The target is the protein with UniProt accession Q9YDZ1.

Target sequence: MVQGLPGEFEDYLYRVIASLYRYAERLVVVDYPSSPTRRSIDLIVSLPGSRVVLIKAIYDASLISKKEVEELSAVANSLGVSAVIIAERMGREDLLTGVVYDRYGVNMVNLETFENFVSGREEVYVTRYKDIYTVSISSEKLREKRLEKGLSLGHLAYMLKTSRKSIYEYERGVMSPSVEKAEKLVDILGEEILEPIDILTSPRKPVSKRDFDKPEEALVGEKLLELGFKVSHAKRTVVDLVAGRSGEEGVGSRIMIVVKRSREGRERMMSRIMKGVKMGSILSSSLYAVVNREEKSLIKDIDYTKTIVKDVREFINDVSRGRVEENEE

Starting minibinder sequence: SPEAIERIQEAIRIVLRAYERTEQGRLEEAMEKYREAVRILEEVLEKVLPRIDSEEERRVIEFLRKAIELYLEFVEQLEKQLGE

Computed backbone of the complex, before any changes:
Amino acid sequence: MVQGLPGEFEDYLYRVIASLYRYAERLVVVDYPSSPTRRSIDLIVSLPGSRVVLIKAIYDASLISKKEVEELSAVANSLGVSAVIIAERMGREDLLTGVVYDRYGVNMVNLETFENFVSGREEVYVTRYKDIYTVSISSEKLREKRLEKGLSLGHLAYMLKTSRKSIYEYERGVMSPSVEKAEKLVDILGEEILEPIDILTSPRKPVSKRDFDKPEEALVGEKLLELGFKVSHAKRTVVDLVAGRSGEEGVGSRIMIVVKRSREGRERMMSRIMKGVKMGSILSSSLYAVVNREEKSLIKDIDYTKTIVKDVREFINDVSRGRVEENEE
Amino acid sequence: SPEAIERIQEAIRIVLRAYERTEQGRLEEAMEKYREAVRILEEVLEKVLPRIDSEEERRVIEFLRKAIELYLEFVEQLEKQLGE
Repeated sequence: MVQGLPGEFEDYLYRVIASLYRYAERLVVVDYPSSPTRRSIDLIVSLPGSRVVLIKAIYDASLISKKEVEELSAVANSLGVSAVIIAERMGREDLLTGVVYDRYGVNMVNLETFENFVSGREEVYVTRYKDIYTVSISSEKLREKRLEKGLSLGHLAYMLKTSRKSIYEYERGVMSPSVEKAEKLVDILGEEILEPIDILTSPRKPVSKRDFDKPEEALVGEKLLELGFKVSHAKRTVVDLVAGRSGEEGVGSRIMIVVKRSREGRERMMSRIMKGVKMGSILSSSLYAVVNREEKSLIKDIDYTKTIVKDVREFINDVSRGRVEENEE
Repeated sequence: SPEAIERIQEAIRIVLRAYERTEQGRLEEAMEKYREAVRILEEVLEKVLPRIDSEEERRVIEFLRKAIELYLEFVEQLEKQLGE
């Protein structure tokens, strides 16, 4: 289903923004590329507890492709931050409040669910897996409460009208019960067996880094990989490369890089750099513009205190000497 | 092809070694490293050209041609430095 009239992409994103302003410490809109169905990231929010989340916000999630979600996932993984899709439906199916869905390895929830979660108003316990809904159970508390009641695996399986193997798998964390089975388990053992889902987990698997758009990007990316960064190429957001490396007490450093794209004029590149500065600020990330001598004339009016301008050789020299710019915010 | 990608990555790492040689003032060694990387990329290009039947392979060819051009420009710059 198309997301309706042309203004509805903007309308839904603004509804998400309006909802999240009350809970976010900071919020940055990423509106590049201009087409909502072709960009991988719409929002970046900083939540209490220093949790940074990359958000794709779209009314109907069937309108985003695997490529957009894989880039969102890869970028989040490289930067060591969370990713989530906020949507109201998936094709013909409305997303239910209180349910976590999966879209190519990224958690997907409706706006009400996200809002209730971040405000602390309600926990989330239910996941949609294929055609069924399952409930998140604490394996440890399930076993503990079963033993307190003096129930064997077989006796509990009989009460649930399921197999002994299923109960064993619940207690090993290998399988989650259906809503029906979970209701019976709660009736027998109490609500303490329920385990809240953290919907803001890191994406599960970044995709291969085989996007070789320019040799400059490949050189920069490979050097950063040698230095222990996770690196992703990005084609559907304001920056072209992102890199992150764990520090001793958390994320050590983050780098974002803009290079000139094919057939890109001065105004577009300047716009991406300015938007990248905002993105870098909320991510506590250095922003580099990697350009040759001819390309420097395209970016004359930037704020050099917020964007580091280097050619490829200068960049590689900087990072080889351990001089990756630290964020001072 | 996984083999082609791995060879390209090898060439890129050789270029990074050439950067190191350049910073150390070992310009002849740096030029040889750049030339080695170019030979690898030319070899990959030769194997990929007969199999142009997808958009992905066209992108790889474009990448290879641009990379070879760039690394040869680095060699030219170093040659000028040695001639001075």

Every structure and effect described here comes from computational prediction, not from measurement.

Round 1 is p.Gln9Tyr, in binder helix 1, and predicted affinity goes up. Gln9 has no stable contact, whereas Tyr9 lies against target Arg210, Phe212 and Glu222 and hydrogen-bonds to the Arg210 backbone. The ring probably helps by covering a loop surface that glutamine leaves unused. This variant becomes the baseline.

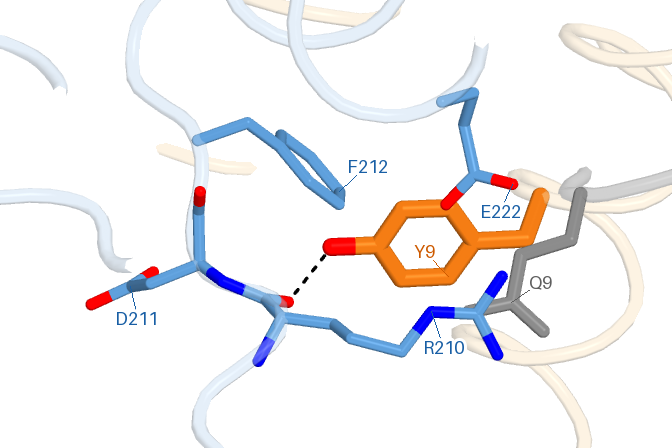
Binder p.Gln9Tyr, with the old side chain gray, the new one orange, and target Arg210, Asp211, Phe212 and Glu222 blue. These views use one predicted model apiece and draw its polar contacts as dashes; some don't hold up in repeat predictions, and the text doesn't count them.

With p.Phe63Gln in helix 3, the round 2 binder is predicted to bind far more loosely. Phe63 rests on target Phe212, Lys214, Pro215 and Ala218; with Gln63, the binder has no reliable placement. A smaller, polar side chain presumably cannot replace the ring on this patch, and Phe63 stays.

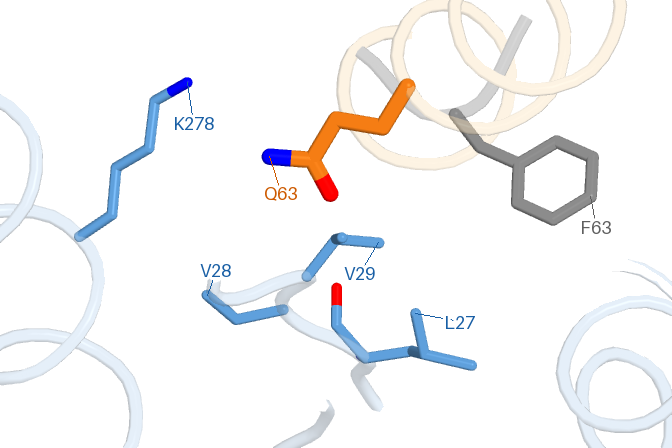
Binder p.Phe63Gln, with the old binder overlaid on the new pose, near target Leu27, Val28, Val29 and Lys278.

Round 3 evaluates p.Thr22Asp in helix 1, which hurts modelled binding. Thr22 makes no lasting contact, while Asp22 forms a salt bridge with target Arg313, and binder Tyr19 gains hydrogen bonds to the target backbone. These apparently favorable contacts do not explain the decline. The replacement is dropped.

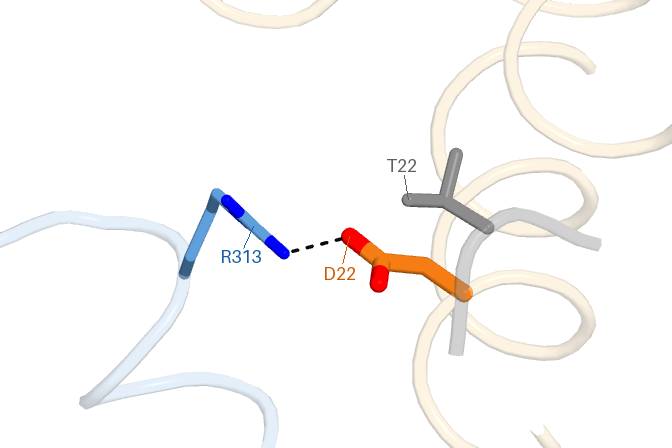
Binder p.Thr22Asp with target Arg313.

In round 4, the helix 1 variant p.Glu23Met is expected to engage the target far less strongly than the baseline. Glu23 only grazes target Asn317, yet Met23 leaves the binding mode uncertain. The position may need a polar side chain, though so light a contact hardly explains the size of the loss. Glu23 stays.

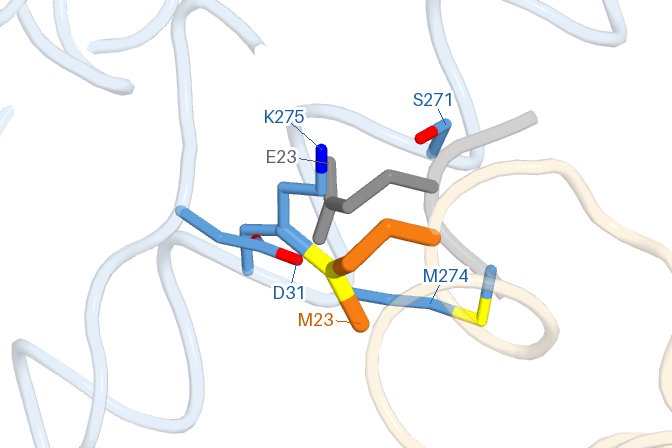
Binder p.Glu23Met, with the old binder overlaid on the new pose, near target Asp31, Ser271, Met274 and Lys275.

Predicted affinity for p.Thr22Glu, in round 5, goes up. Where threonine has no steady partner, Glu22 both forms a salt bridge with target Arg313 and lies along it. Since aspartate offers the same charge and fares worse, the extra methylene probably matters, giving a more comfortable reach. Glu22 joins the baseline.

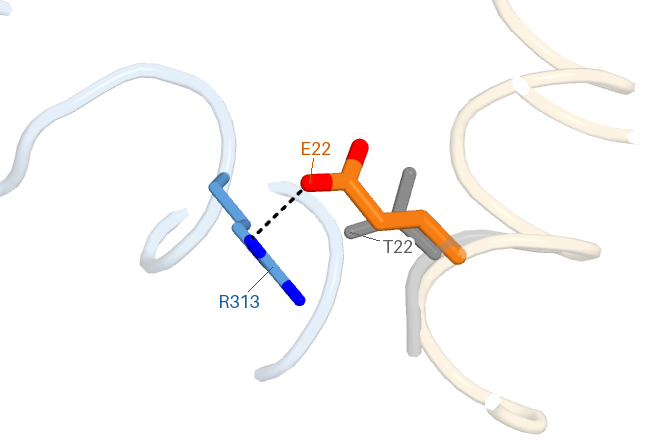
Binder p.Thr22Glu with target Arg313.

With p.Tyr9Trp, the round 6 binder is predicted to bind about as tightly as the baseline. Trp9 keeps tyrosine's contacts with target Arg210 and Phe212 and adds Ala218 and Glu222, but gives up the backbone hydrogen bond. Broader coverage may offset that loss. Tyr9 is retained.

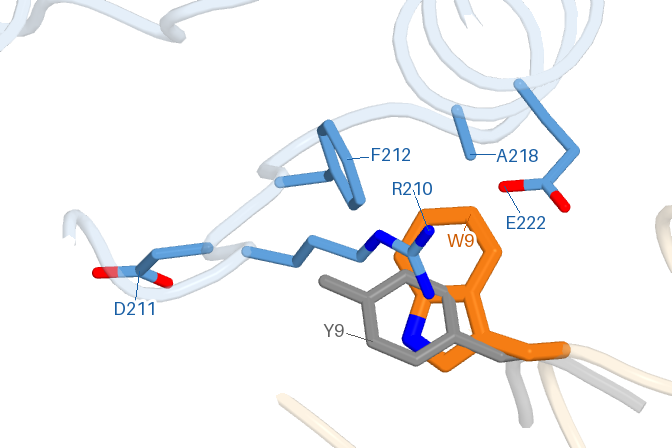
Binder p.Tyr9Trp among target Arg210, Phe212, Ala218 and Glu222.

Round 7 tests p.Lys66Leu in helix 3, which greatly hurts computed binding. Lys66 sits against target Pro215, whereas the variant docks differently, with Leu66 against target Arg26. An added hydrophobic side chain may favor a competing placement. The baseline is unchanged.

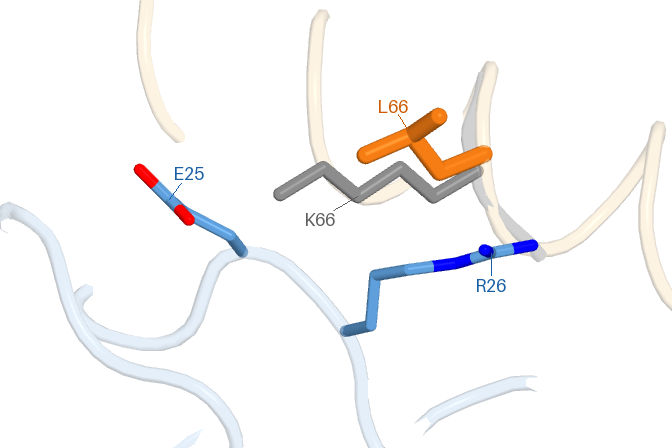
Binder p.Lys66Leu, with the old binder overlaid on the new pose, near target Glu25 and Arg26.

In round 8, the p.Lys66Glu variant is modelled to engage the target more strongly than the baseline. Glu66 touches target Pro215 as lysine does, although it brings a like charge close to target Glu216. Both residues are long and polar, which may preserve the placement that leucine loses, but the contacts do not explain glutamate's advantage. Glu66 is carried forward.

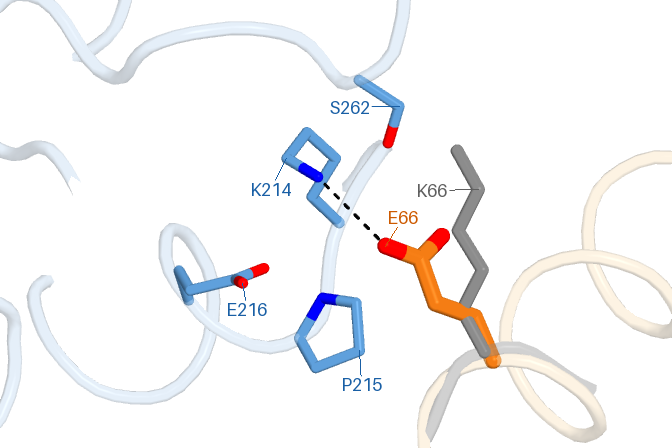
Binder p.Lys66Glu with target Lys214, Pro215, Glu216 and Ser262.

Round 9 is p.Ile5Tyr, early in helix 1, and predicted affinity stays about the same. Ile5 has no regular target contact, and Tyr5 merely brushes target Asp211, while binder Ile8 loses touch with target Phe212. The position seems too peripheral for a ring to add much. Ile5 stays.

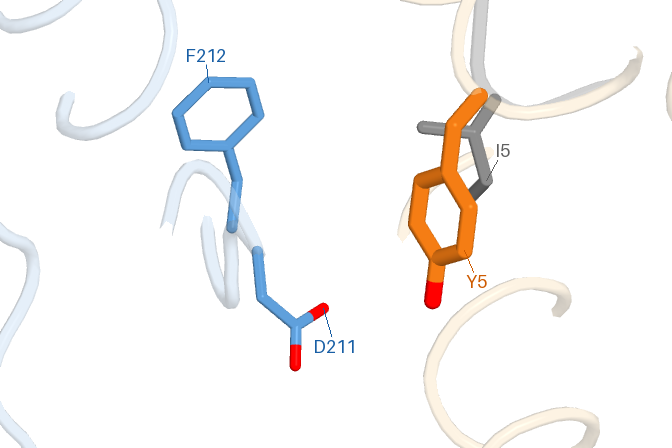
Binder p.Ile5Tyr beside target Asp211 and Phe212.

With p.Glu23Gln, the round 10 binder is expected to bind much like the baseline. By now Glu23 contacts and hydrogen-bonds to target Asn317 and forms a salt bridge with target Arg321. Gln23 only skims Asn317, while binder Glu62 gains a salt bridge with target Arg263. The charge at position 23 therefore looks dispensable, although the methionine result suggests that polarity matters. Glu23 is retained.

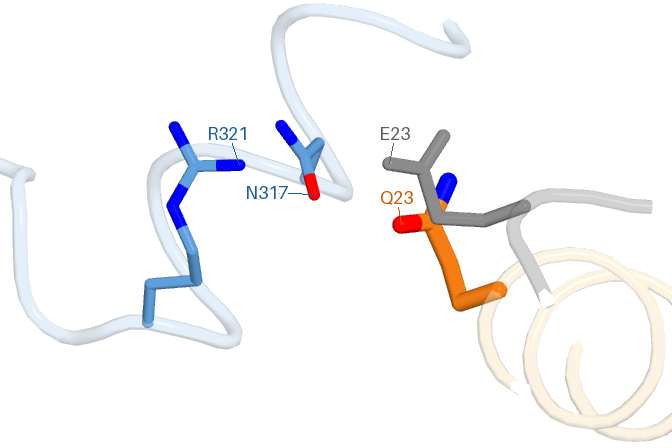
Binder p.Glu23Gln with target Asn317 and Arg321.

Round 11 evaluates p.Tyr19Phe in helix 1, which helps predicted binding. Tyr19 lies against target Arg313 and Ile316; Phe19 keeps both and also reaches target Leu219. Losing the hydroxyl probably lets the ring settle into this largely nonpolar patch. Nearby, binder Glu22 regains close packing with target Arg313. Phe19 enters the baseline.

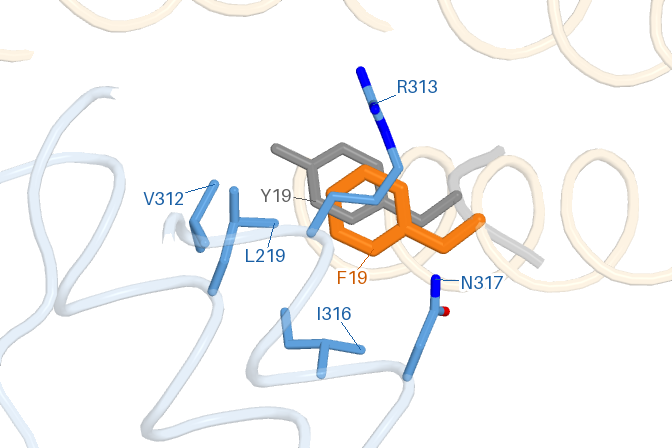
Binder p.Tyr19Phe among target Leu219, Val312, Arg313 and Ile316.

In round 12, the helix 3 variant p.Ala67Phe is predicted to engage the target less strongly than the baseline. Phe67, like alanine, touches only target Pro215. Binder Phe74 gains contacts, but binder Ile12 and Leu70 lose theirs with target Ala218 and Pro215, respectively. The ring may wedge apart surfaces that fit closely around a methyl group. Ala67 stays.

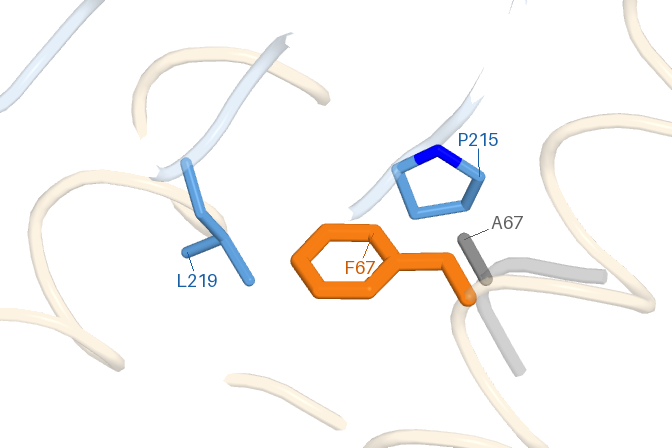
Binder p.Ala67Phe with target Pro215 and Leu219.

Round 13 is p.Ile12Tyr, in helix 1, and predicted affinity goes down. Ile12 nestles against target Ala218, Leu219 and Glu222, of which Tyr12 keeps only Ala218. Binder Tyr9 also shifts from target Arg210 and Phe212 to Lys209. Tyrosine seems too bulky here, disturbing its neighbors as well as its own fit. Ile12 is retained.

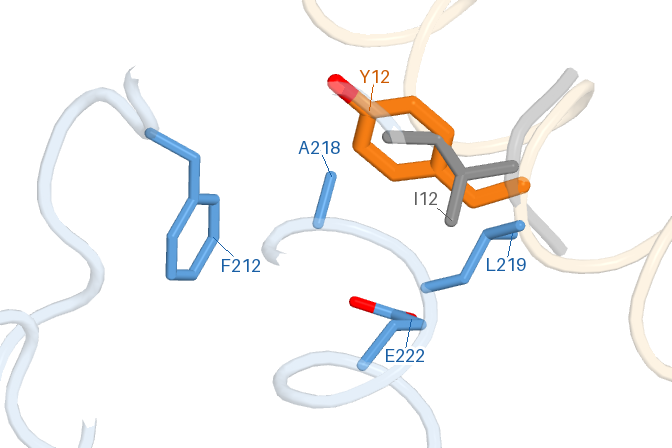
Binder p.Ile12Tyr among target Phe212, Ala218, Leu219 and Glu222.

With p.Glu22Gln, the round 14 binder is computed to bind about as tightly as the baseline. Gln22 still lies along target Arg313 but lacks glutamate's salt bridge. Together with the aspartate result, this suggests that length matters more than charge at this position. Glu22 stays.

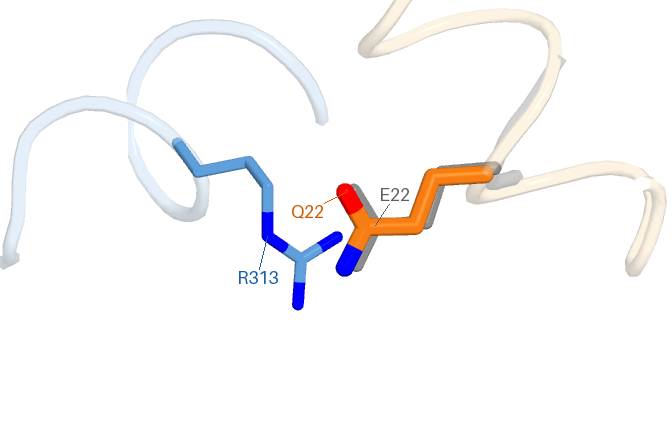
Binder p.Glu22Gln with target Arg313.

The best design overall is the round 11 variant, which carries p.Gln9Tyr, p.Tyr19Phe, p.Thr22Glu and p.Lys66Glu. Its predicted binding is far better than that of the starting design, and its interface is modelled with confidence.

Final sequence: SPEAIERIYEAIRIVLRAFEREEQGRLEEAMEKYREAVRILEEVLEKVLPRIDSEEERRVIEFLREAIELYLEFVEQLEKQLGE

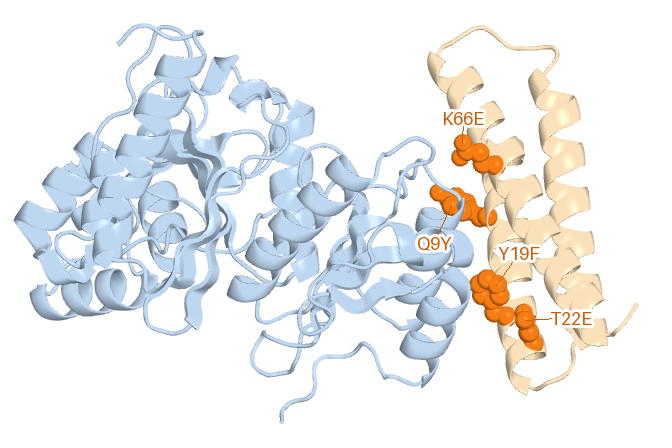
The whole final complex, with the target pale blue, the binder pale orange and the side chains that differ from the start as orange spheres.

The predictions favor a binder that covers the target's Phe212, Pro215, Ala218, Leu219 and Ile316 with closely fitted hydrophobic side chains. Binder helix 1 supplies Ile12, Val15, Leu16 and Phe19, and helix 3 supplies Phe63, Ala67 and Leu70. Phenylalanine is preferred to tyrosine at binder position 19, while either tyrosine or tryptophan at position 9 suits the target loop around Arg210 and Phe212.

Around this core, the predictions favor long polar side chains: glutamate or glutamine at binder positions 22 and 23, facing target Arg313 and Asn317, and glutamate at 66, beside target Pro215. Binder Arg13, Arg17 and Glu20 form modelled salt bridges with target Glu222, Glu226 and Lys223, respectively, although no replacement tests them. The changes to avoid in the binder are a bulky ring at 12 or 67, glutamine in place of the ring at 63, a short aspartate at 22, and hydrophobic replacements such as methionine at 23 or leucine at 66.